Q: The target is a PIN domain-containing protein from Salinibacter: MASSSSGKPRSPGPTGIPDPPPNPSRRENEPVLDTMVLQAFGFGHPEGIETLLRVLQVQRARFPAEVYNDETLPLPQDDEDLSELALGLNYAERQIRTRPRVEAERFESWIDNASQLQEHLRGGTLEIDPLRTEELPEREDLTETYGIGRGEAACLVLAQRRGAPAVFVSADQEACEVADEIGIPRTTIRDLLERWVDIFSPPVEDFDAMIEGLRRARFDPGKDFVAPLRETLS
The starting binder is a nanobody, numbered sequentially along its chain: EVQLVESGGGLVQTGGSLRLSCTASGSIIENMASGWYRQVPGTQYELVAGITRVGRLNYEDSVKGRFTISRDNAKNTLYLQMNSLKPEDTGMYYCAGLELATLTVSWGQGTQVTVSS

The predicted pose of the binder on its target:
């Protein structure tokens, strides 16, 4: 973001030439990821998050603690205190213990792939950006008014605070309609898959592996969407 | 290619007013989520005032009631009317906008606002 301590142009400094501002004419968007996006890419494929960031053409994405919080970060507490993705990981661990091995294998892959989330958090390419206490009423208002989940509402509040660079990234049509209603820029997993093919032209094997991974992580883009897109990779 | 050009900054006494302008080319400002940002030295850029594509407004608490963001579609220009200026409003002001079709964020070069006591 800022390359120098002040970042502010003014009278020339000691060298007679002020530090240039950051190159503001082109900057990365600021993605705000909802739970299903993190689940689909984070559980579905071992390089899912890296691929997501590359397709978005950003070095960093963020999300509120309602979406995912490692257990060491503080979060306002109530009977919904666990983040949505943490609940998903707990469910996967429970399934591994209780199901036949064949059925458990999917959940084992979720747990294995999910280690990438901590790696990206440690490396700073994913960032938890918690809501402020004064923002919590707006989160509740969005959930009450539009019937969307708390994770999605928190993403929209965060995107609103970040302003024009923010892009809400979602898989949920209802949440996207709310984003459109209140004017928050947004994109979807399907839009990102199109972008991946159009800009990066991945090998068809990599595309197929990603699609299968997303399905195993409970996001199915649909045959009518996937088949034409895949065909362009011949 | 989207370009944003700010103007209207300057030196003004406490209690005075300034109007910042941000003229867009290569895109329609009305179709962008856009806003004004300022940088307090040693910190990140923070939103001062924003306007969504559908016209919802958002203001930093310290400027509410004093600053007004608006658009003039005929001139493809975003404005920030700043009234009752205080020395703590001093800073570099930038406009920014996001074009959804490309996920591209454009920023202007900035315009300096200095409020003297």
């Amino acid at each position: 973001m800022a390359s120098s301590s002040s970042g502010k142009p003014r009278s020339p400094g000691p060298t007679g030439i002020p530090d240039p501002p950051p190159n503001p004419s082109r900057r990365e968007n600021e993605p705000v990821l909802d739970t299903m996006v993190l689940q689909a890419f984070g559980f579905g494929h071992p390089e899912g998050i890296e691929t997501l960031l590359r397709v978005l053409q950003v070095q960093r994405a963020r999300f509120p603690a309602e979406v995912y919080n490692d257990e060491t970060l503080p979060l306002p507490q109530d009977d919904e205190d666990l983040s949505e993705l943490a609940l998903g990981l707990n469910y996967a661990e429970r399934q591994i213990r209780t199901r036949p091995r064949v059925e458990a294998e999917r959940f084992e892959s979720w747990i294995d792939n999910a280690s990438q989330l901590q790696e990206h958090l440690r490396g700073g390419t994913l960032e938890i950006d918690p809501l402020r206490t004064e923002e919590l009423p707006e989160r509740e208002d969005l959930t009450e008014t539009y019937g969307i989940g708390r994770g999605e509402a928190a993403c929209l509040v965060l995107a609103q605070r970040r302003g024009a660079p923010a892009v809400f990234v979602s898989a949920d049509q209802e949440a996207c309609e709310v984003a459109d209603e209140i004017g928050i820029p947004r994109t979807t997993i399907r839009d990102l898959l199109e972008r991946w093919v159009d800009i990066f032209s991945p090998p068809v094997e990599d595309f197929d592996a990603m699609i299968e991974g997303l399905r195993r992580a409970r996001f199915d883009p649909g045959k009518d969407f996937v088949a034409p897109l895949r065909e362009t990779l011949s | 290619e989207v370009q944003l050009v700010e103007s209207g900054g300057g030196l003004v006494q406490t209690g005075g007013s300034l109007r910042l302008s941000c003229t867009a080319s290569g895109s329609i400002i009305e179709n962008m989520a856009s806003g004004w940002y300022r940088q307090v030295p040693g910190t990140q850029y923070e939103l001062v005032a924003g306007i969504t594509r559908v016209g919802r407004l958002n203001y930093e608490d310290s400027v509410k009631g004093r600053f007004t963001i608006s658009r003039d579609n005929a001139k493809n220009t975003l404005y920030l009317q700043m009234n009752s200026l205080k020395p703590e409003d001093t800073g570099m002001y930038y406009c920014a906008g996001l074009e959804l079709a490309t996920l591209t964020v454009s920023w202007g070069q900035g315009t300096q606002v200095t409020v003297s006591s």

A: All structures and effects on binding described here are computer predictions, not laboratory measurements.

Q: The first design makes two binder swaps, Ser34→Thr in CDR1 and Arg53→Leu in CDR2. Ser34 only grazes target Ala164, and Arg53 only grazes target Gly183. Is the pair predicted to be affinity-enhancing, affinity-reducing or neutral?

A: Affinity-enhancing, so this becomes the template, the design that further swaps build on. Thr34 still only grazes Ala164, but Leu53 forms a backbone-to-backbone hydrogen bond with target Gly183 and rests against Gly183 and Pro185. Binder Leu98 loses target Val167. Leucine plausibly suits this nonpolar loop better than charged arginine, though neither swap can take the credit alone.

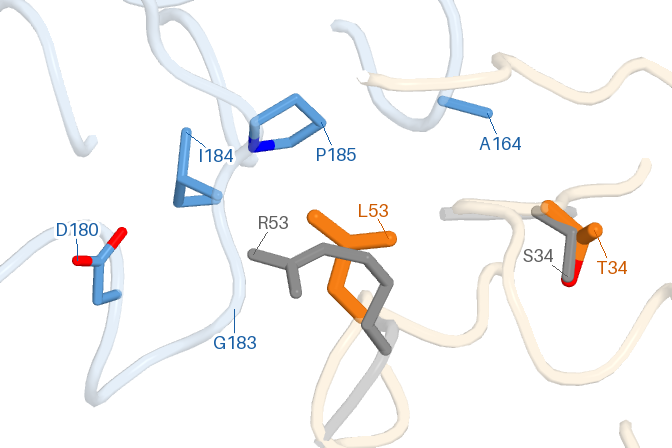
Arg53→Leu and Ser34→Thr near target Ala164, Gly183 and Pro185, with old side chains gray, new ones orange and target residues blue. Each close-up shows one of several predicted models, with close polar atoms joined by dashes; some don't hold up in repeat predictions, and the text doesn't count them.

Q: Ala33 in CDR1 sits against target Ala164 and Pro185, and Arg56 in CDR2 lies along target Ile182. Is Ala33→Phe with Arg56→Met a predicted upgrade over the template?

A: No, it's a large downgrade, with no reliable model of the complex. A phenyl ring may crowd the space that alanine's methyl fits, or arginine's charge may be missed. The two effects can't be separated.

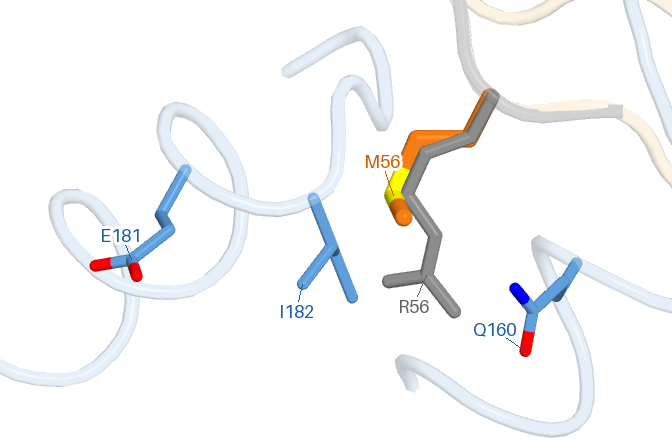
Arg56→Met, laid onto the template's pose, near target Gln160, Glu181 and Ile182.

Q: Leu103 in CDR3 touches target Val167 and Thr187, and its backbone hydrogen-bonds to target Asn29. How does predicted affinity change with Leu103→Val?

A: It falls sharply, and the binder no longer docks convincingly. Valine is also hydrophobic, but it is shorter and branches next to the backbone, so the site probably depends on leucine's reach and shape.

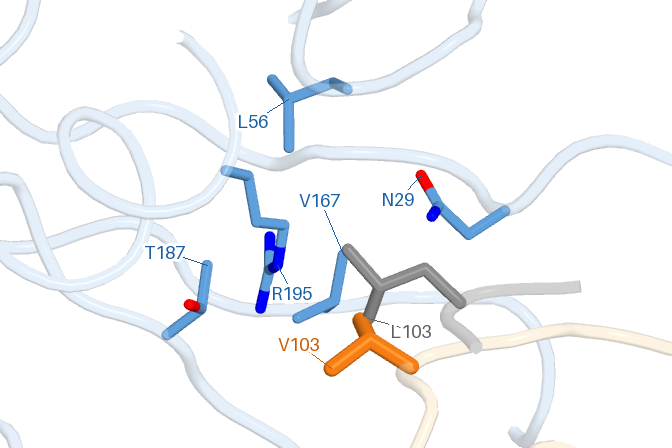
Leu103→Val among target Asn29, Val167, Thr187 and Arg195.

Q: Ala33→Trp replaces the binder methyl resting on target Ala164 and Pro185. Is predicted binding weaker or stronger?

A: Much weaker. Trp33 keeps those partners and adds target Gly163 and Ile184, while binder Leu98 regains target Val167. However, binder Tyr45, Leu53 and Arg56 lose their contacts with target Pro21, Pro185 and Ile182, respectively. The bulky ring seems to make room for itself at the expense of other contacts.

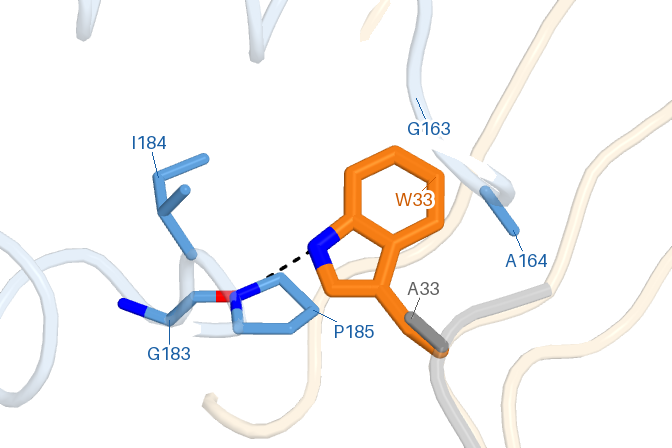
Ala33→Trp beside target Gly163, Ala164, Ile184 and Pro185.

Q: Ala96, at the base of CDR3, just brushes target Ala164. Does Ala96→Thr weaken predicted binding?

A: Yes, it does. Thr96 makes only glancing contact with target Ala164 and Pro165, and binder Tyr45 loses target Pro21. The branched, polar side chain may disturb the fit without gaining any real packing.

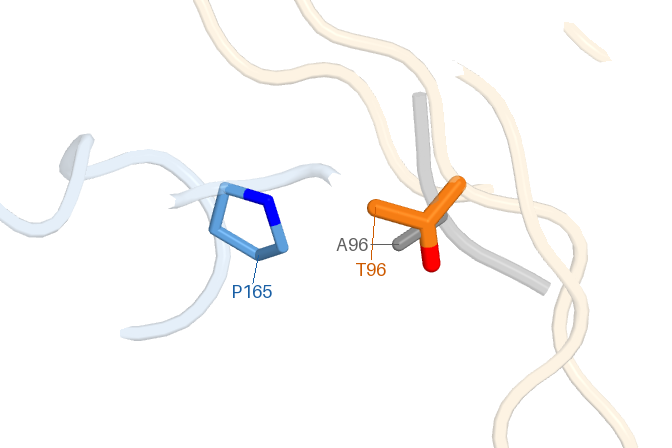
Ala96→Thr near target Pro165.

Q: Gly35 in CDR1 makes faint contact with target Ala164, and Leu100 in CDR3 leans on target Pro185. Do Gly35→Val and Leu100→Arg make this a better binder in the predictions?

A: No, a far worse one, with no dependable bound structure. Valine may not fit where glycine has no side chain, and arginine would put a charge by a nonpolar proline and near target Arg186. Either could be responsible.

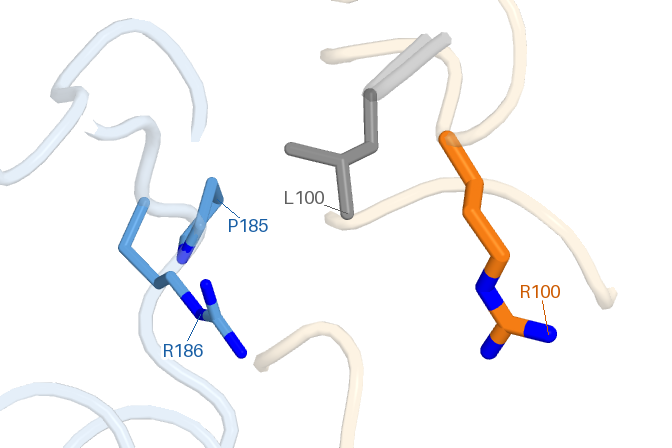
Leu100→Arg, overlaid on the template's pose, near target Pro185 and Arg186.

Q: Thr104 in CDR3 has no consistent contact with the target. Would you class Thr104→Ile as enhancing, reducing or neutral for predicted affinity?

A: Neutral, and the template keeps threonine. Ile104 does rest against target Arg27, but touching a flexible, probably exposed side chain may be worth little. Both binder residues branch next to the backbone, which may help explain why the swap is tolerated.

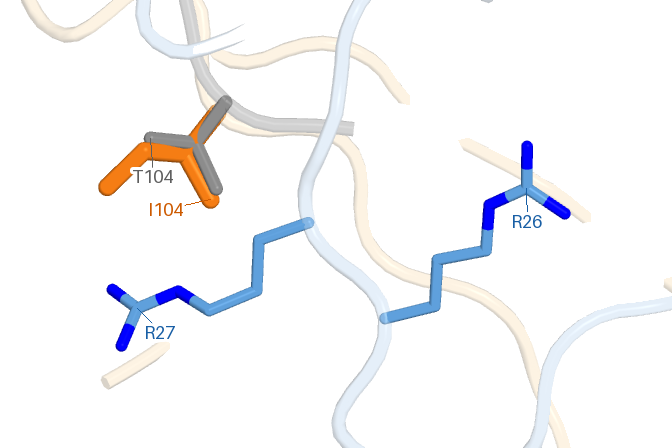
Thr104→Ile beside target Arg26 and Arg27.

Q: Ala33 contacts target Ala164 and Pro185, while Leu98 in CDR3 contacts target Pro165 and Pro185. Is Ala33→Lys with Leu98→Arg expected to be an upgrade for binding?

A: No, a steep downgrade, and the prediction settles on no clear complex. Both swaps bring long, positively charged side chains to a patch of alanine and proline. Burying charge there without a partner is probably costly, though each swap's share is unknown.

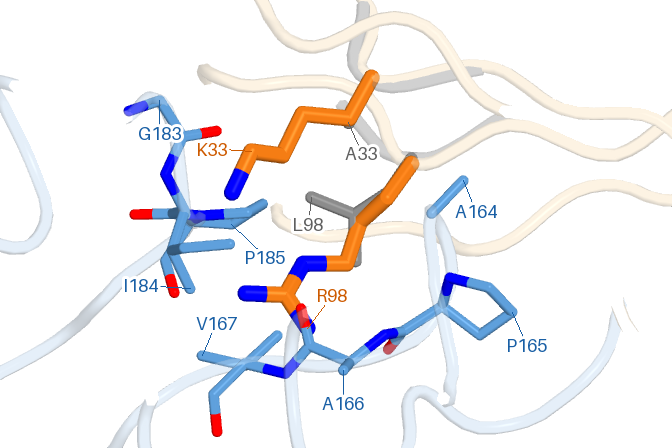
Ala33→Lys and Leu98→Arg, placed on the template's pose, near target Ala164, Pro165, Val167 and Pro185.

Q: Leu53 has its backbone bond to target Gly183 and lies against Gly183 and Pro185, while Arg56 touches target Ile182. What happens to predicted affinity with Leu53→Ile and Arg56→Tyr?

A: It falls. Ile53 holds no lasting contact, so the backbone bond goes too, and Tyr56 only skims Ile182. Isoleucine matches leucine in size, which suggests that shape matters on this loop, but the tyrosine may contribute as well.

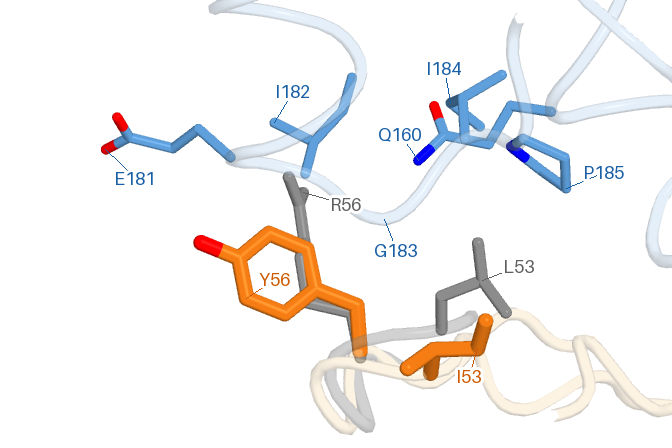
Leu53→Ile and Arg56→Tyr near target Ile182, Gly183 and Pro185.

Q: Ala33→Tyr puts a phenol ring where the binder's methyl meets target Ala164 and Pro185. Weaker or stronger, as modelled?

A: Weaker, though less so than with tryptophan. Tyr33 touches target Gly163, Ala164, Ile184 and Pro185, and binder Leu98 trades target Pro165 for Val167. Again, a ring here adds contacts without improving the outcome, probably because it unsettles the surrounding fit.

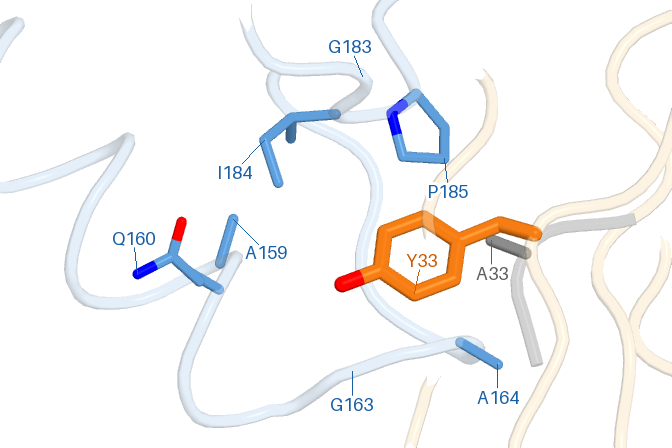
Ala33→Tyr beside target Gly163, Ala164, Ile184 and Pro185.

Q: Leu53→Trp and Arg56→Val replace the binder residue on target Gly183 and Pro185 and the one on target Ile182. Do they weaken predicted binding?

A: Yes, greatly, leaving no trustworthy docked arrangement. Tryptophan may be too large to let the two backbones meet, and valine has neither arginine's length nor its charge. Which matters more is unresolved.

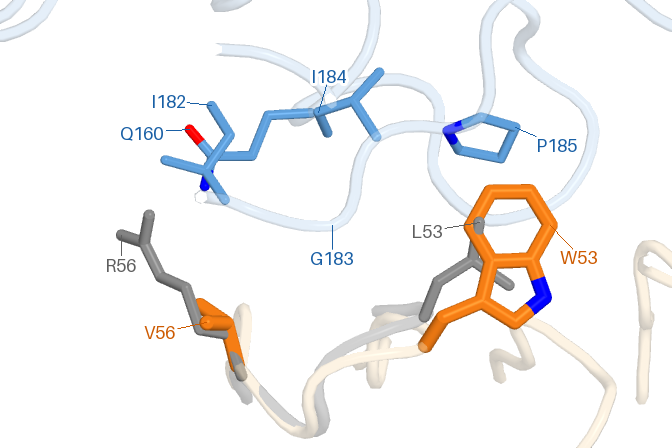
Leu53→Trp and Arg56→Val, superimposed on the template's pose, near target Ile182, Gly183 and Pro185.

Q: In CDR2, Thr52 hydrogen-bonds to the backbone of target Ile182 and touches target Gly183, while Val54 touches both. Are Thr52→Tyr and Val54→Leu predicted to make a better binder?

A: No, a worse one, and the binder shifts on the target. Tyr52 lies against target Gly183 and Ile184 without the hydrogen bond, and Leu54 merely brushes target Asp180. Binder Tyr37 gains target Gly163, and binder Gln44 and Tyr45 reach target Asp19. Meanwhile, binder Tyr45, Leu53 and Leu98 lose packing against target Pro21, Gly183 and Pro165, respectively. Together, the larger side chains seem to push CDR2 out of its close fit.

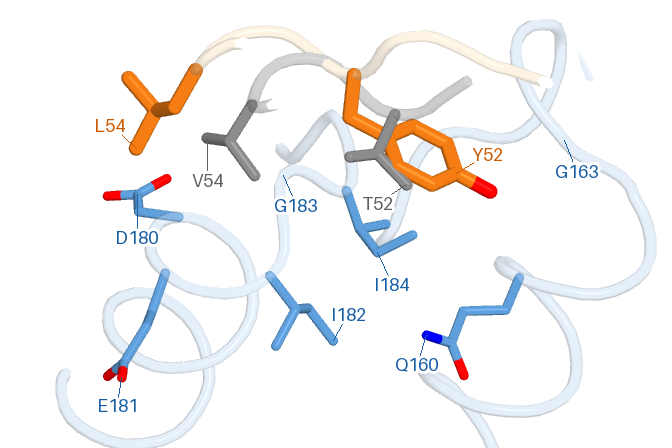
Thr52→Tyr and Val54→Leu near target Asp180, Ile182, Gly183 and Ile184.

Q: Gly97 in CDR3 scarcely meets target Ala164, while Leu103 rests on target Val167 and Thr187 and bonds through its backbone to target Asn29. How do the predictions classify Gly97→Leu with Leu103→Asn?

A: As strongly affinity-reducing, with no credible bound model. Polar asparagine is likely a poor substitute in leucine's hydrophobic contact. Adding a side chain at binder position 97 may also distort the loop, so the cause isn't isolated.

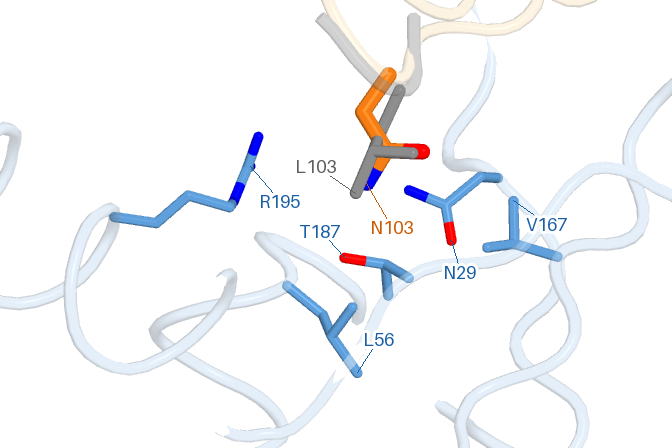
Leu103→Asn, laid onto the template's pose, among target Asn29, Val167, Thr187 and Arg195.

Q: Leu103→Gly removes the binder side chain that touches target Val167 and Thr187. Is that a predicted upgrade?

A: No, it's a major downgrade, and the binder's placement becomes uncertain. Glycine could in principle keep the backbone bond to target Asn29, but it offers no side-chain packing and loosens the loop. Along with the valine result, this suggests that leucine's side chain anchors CDR3.

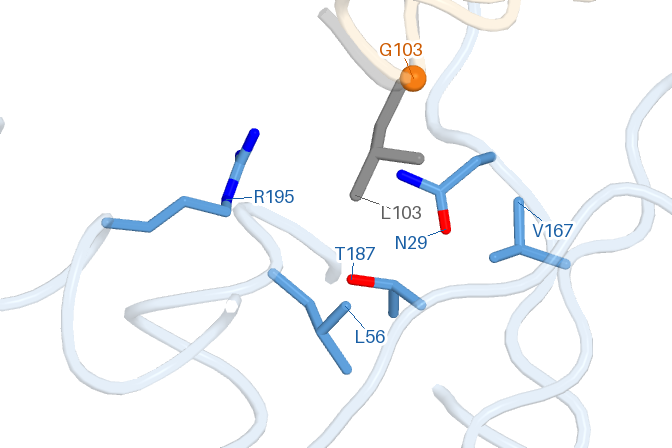
Leu103→Gly, overlaid on the template's pose, near target Asn29, Val167 and Thr187.

Q: Asn58 in CDR2 hydrogen-bonds to the backbone of target Gln160, and Leu103 covers target Val167 and Thr187. Describe the change in predicted affinity from Asn58→Tyr with Leu103→Glu.

A: It drops steeply, and no convincing complex emerges. Tyrosine is unlikely to reproduce asparagine's short hydrogen bond, and glutamate brings charge to a hydrophobic contact, with no sign of rescue by nearby target Arg195. Other swaps of Leu103 are this damaging alone, so the result says little about Asn58.

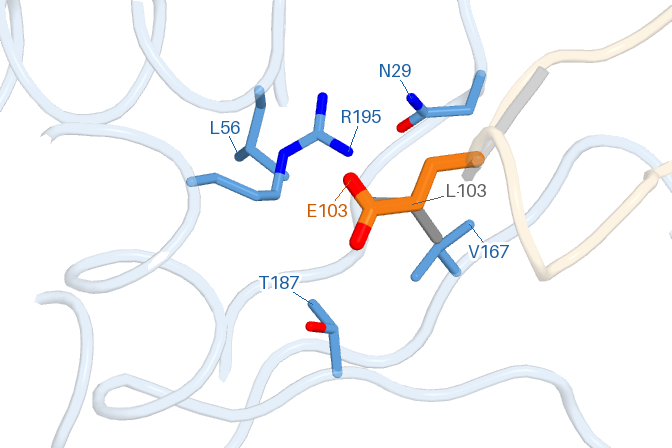
Leu103→Glu, placed on the template's pose, near target Val167, Thr187 and Arg195.

Q: Thr52→Asn changes the binder residue that hydrogen-bonds to the backbone of target Ile182 and touches target Gly183. Is predicted binding weaker or stronger?

A: Stronger, and this becomes the template. Asn52 makes the same kind of hydrogen bond and the same contact, so the contacts alone don't explain the gain. Its amide may simply meet the target backbone at a better distance or angle.

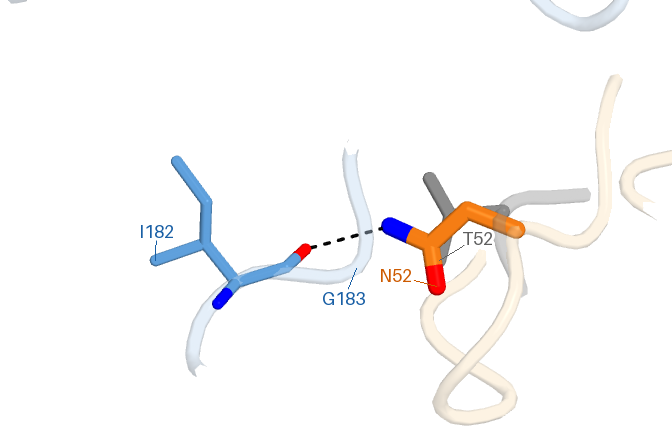
Thr52→Asn beside target Ile182 and Gly183.

Q: Which design is best overall?

A: The one carrying Ser34→Thr, Thr52→Asn and Arg53→Leu. It has a confidently modelled interface and is predicted to bind far better than the starting nanobody. Its sequence is: EVQLVESGGGLVQTGGSLRLSCTASGSIIENMATGWYRQVPGTQYELVAGINLVGRLNYEDSVKGRFTISRDNAKNTLYLQMNSLKPEDTGMYYCAGLELATLTVSWGQGTQVTVSS

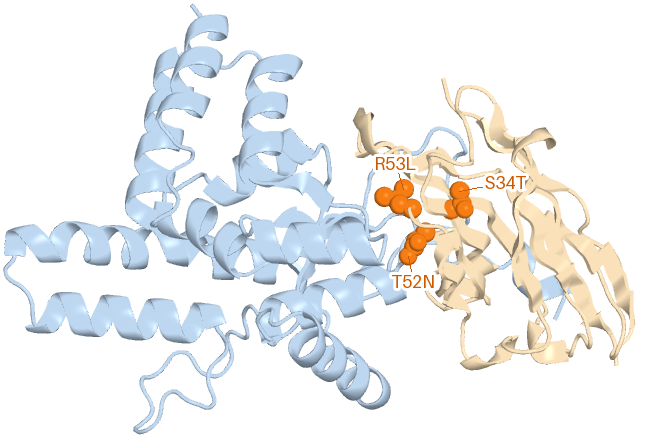
The whole final complex, with the target pale blue, the binder pale orange and side chains that differ from the start as orange spheres.

Q: What does this target want from a binder?

A: The predictions favor a close fit to its exposed backbone and nonpolar patches. In CDR2, that means compact, polar Asn52 bonding to the backbone of target Ile182, and Leu53 lying on target Gly183 and Pro185. Binder Val54 and Arg56 flank this contact, while binder Asn58 and Tyr37 bond to the target backbone at Gln160 and at Arg162 and Ala164, respectively.

In CDR3, they favor leucine at 103 against target Val167 and Thr187, where even valine fares badly. Binder Leu98 and Leu100 cover target Pro185, and the backbones of binder Thr102, Leu103 and Val105 bond to target Arg195, Asn29 and Arg27. Binder position 104 accepts threonine or isoleucine. The aromatic framework residues Tyr45, Tyr94 and Trp107 rest on target Pro22.

Near target Ala164, the predictions favor small binder residues, with alanine at 33 and 96. They argue against rings at 33 and against shortening Leu103. Less certainly, since the evidence comes from paired swaps, they also argue against replacing binder Gly35 or Gly97, adding bulk to CDR2, or placing charge against the target's prolines.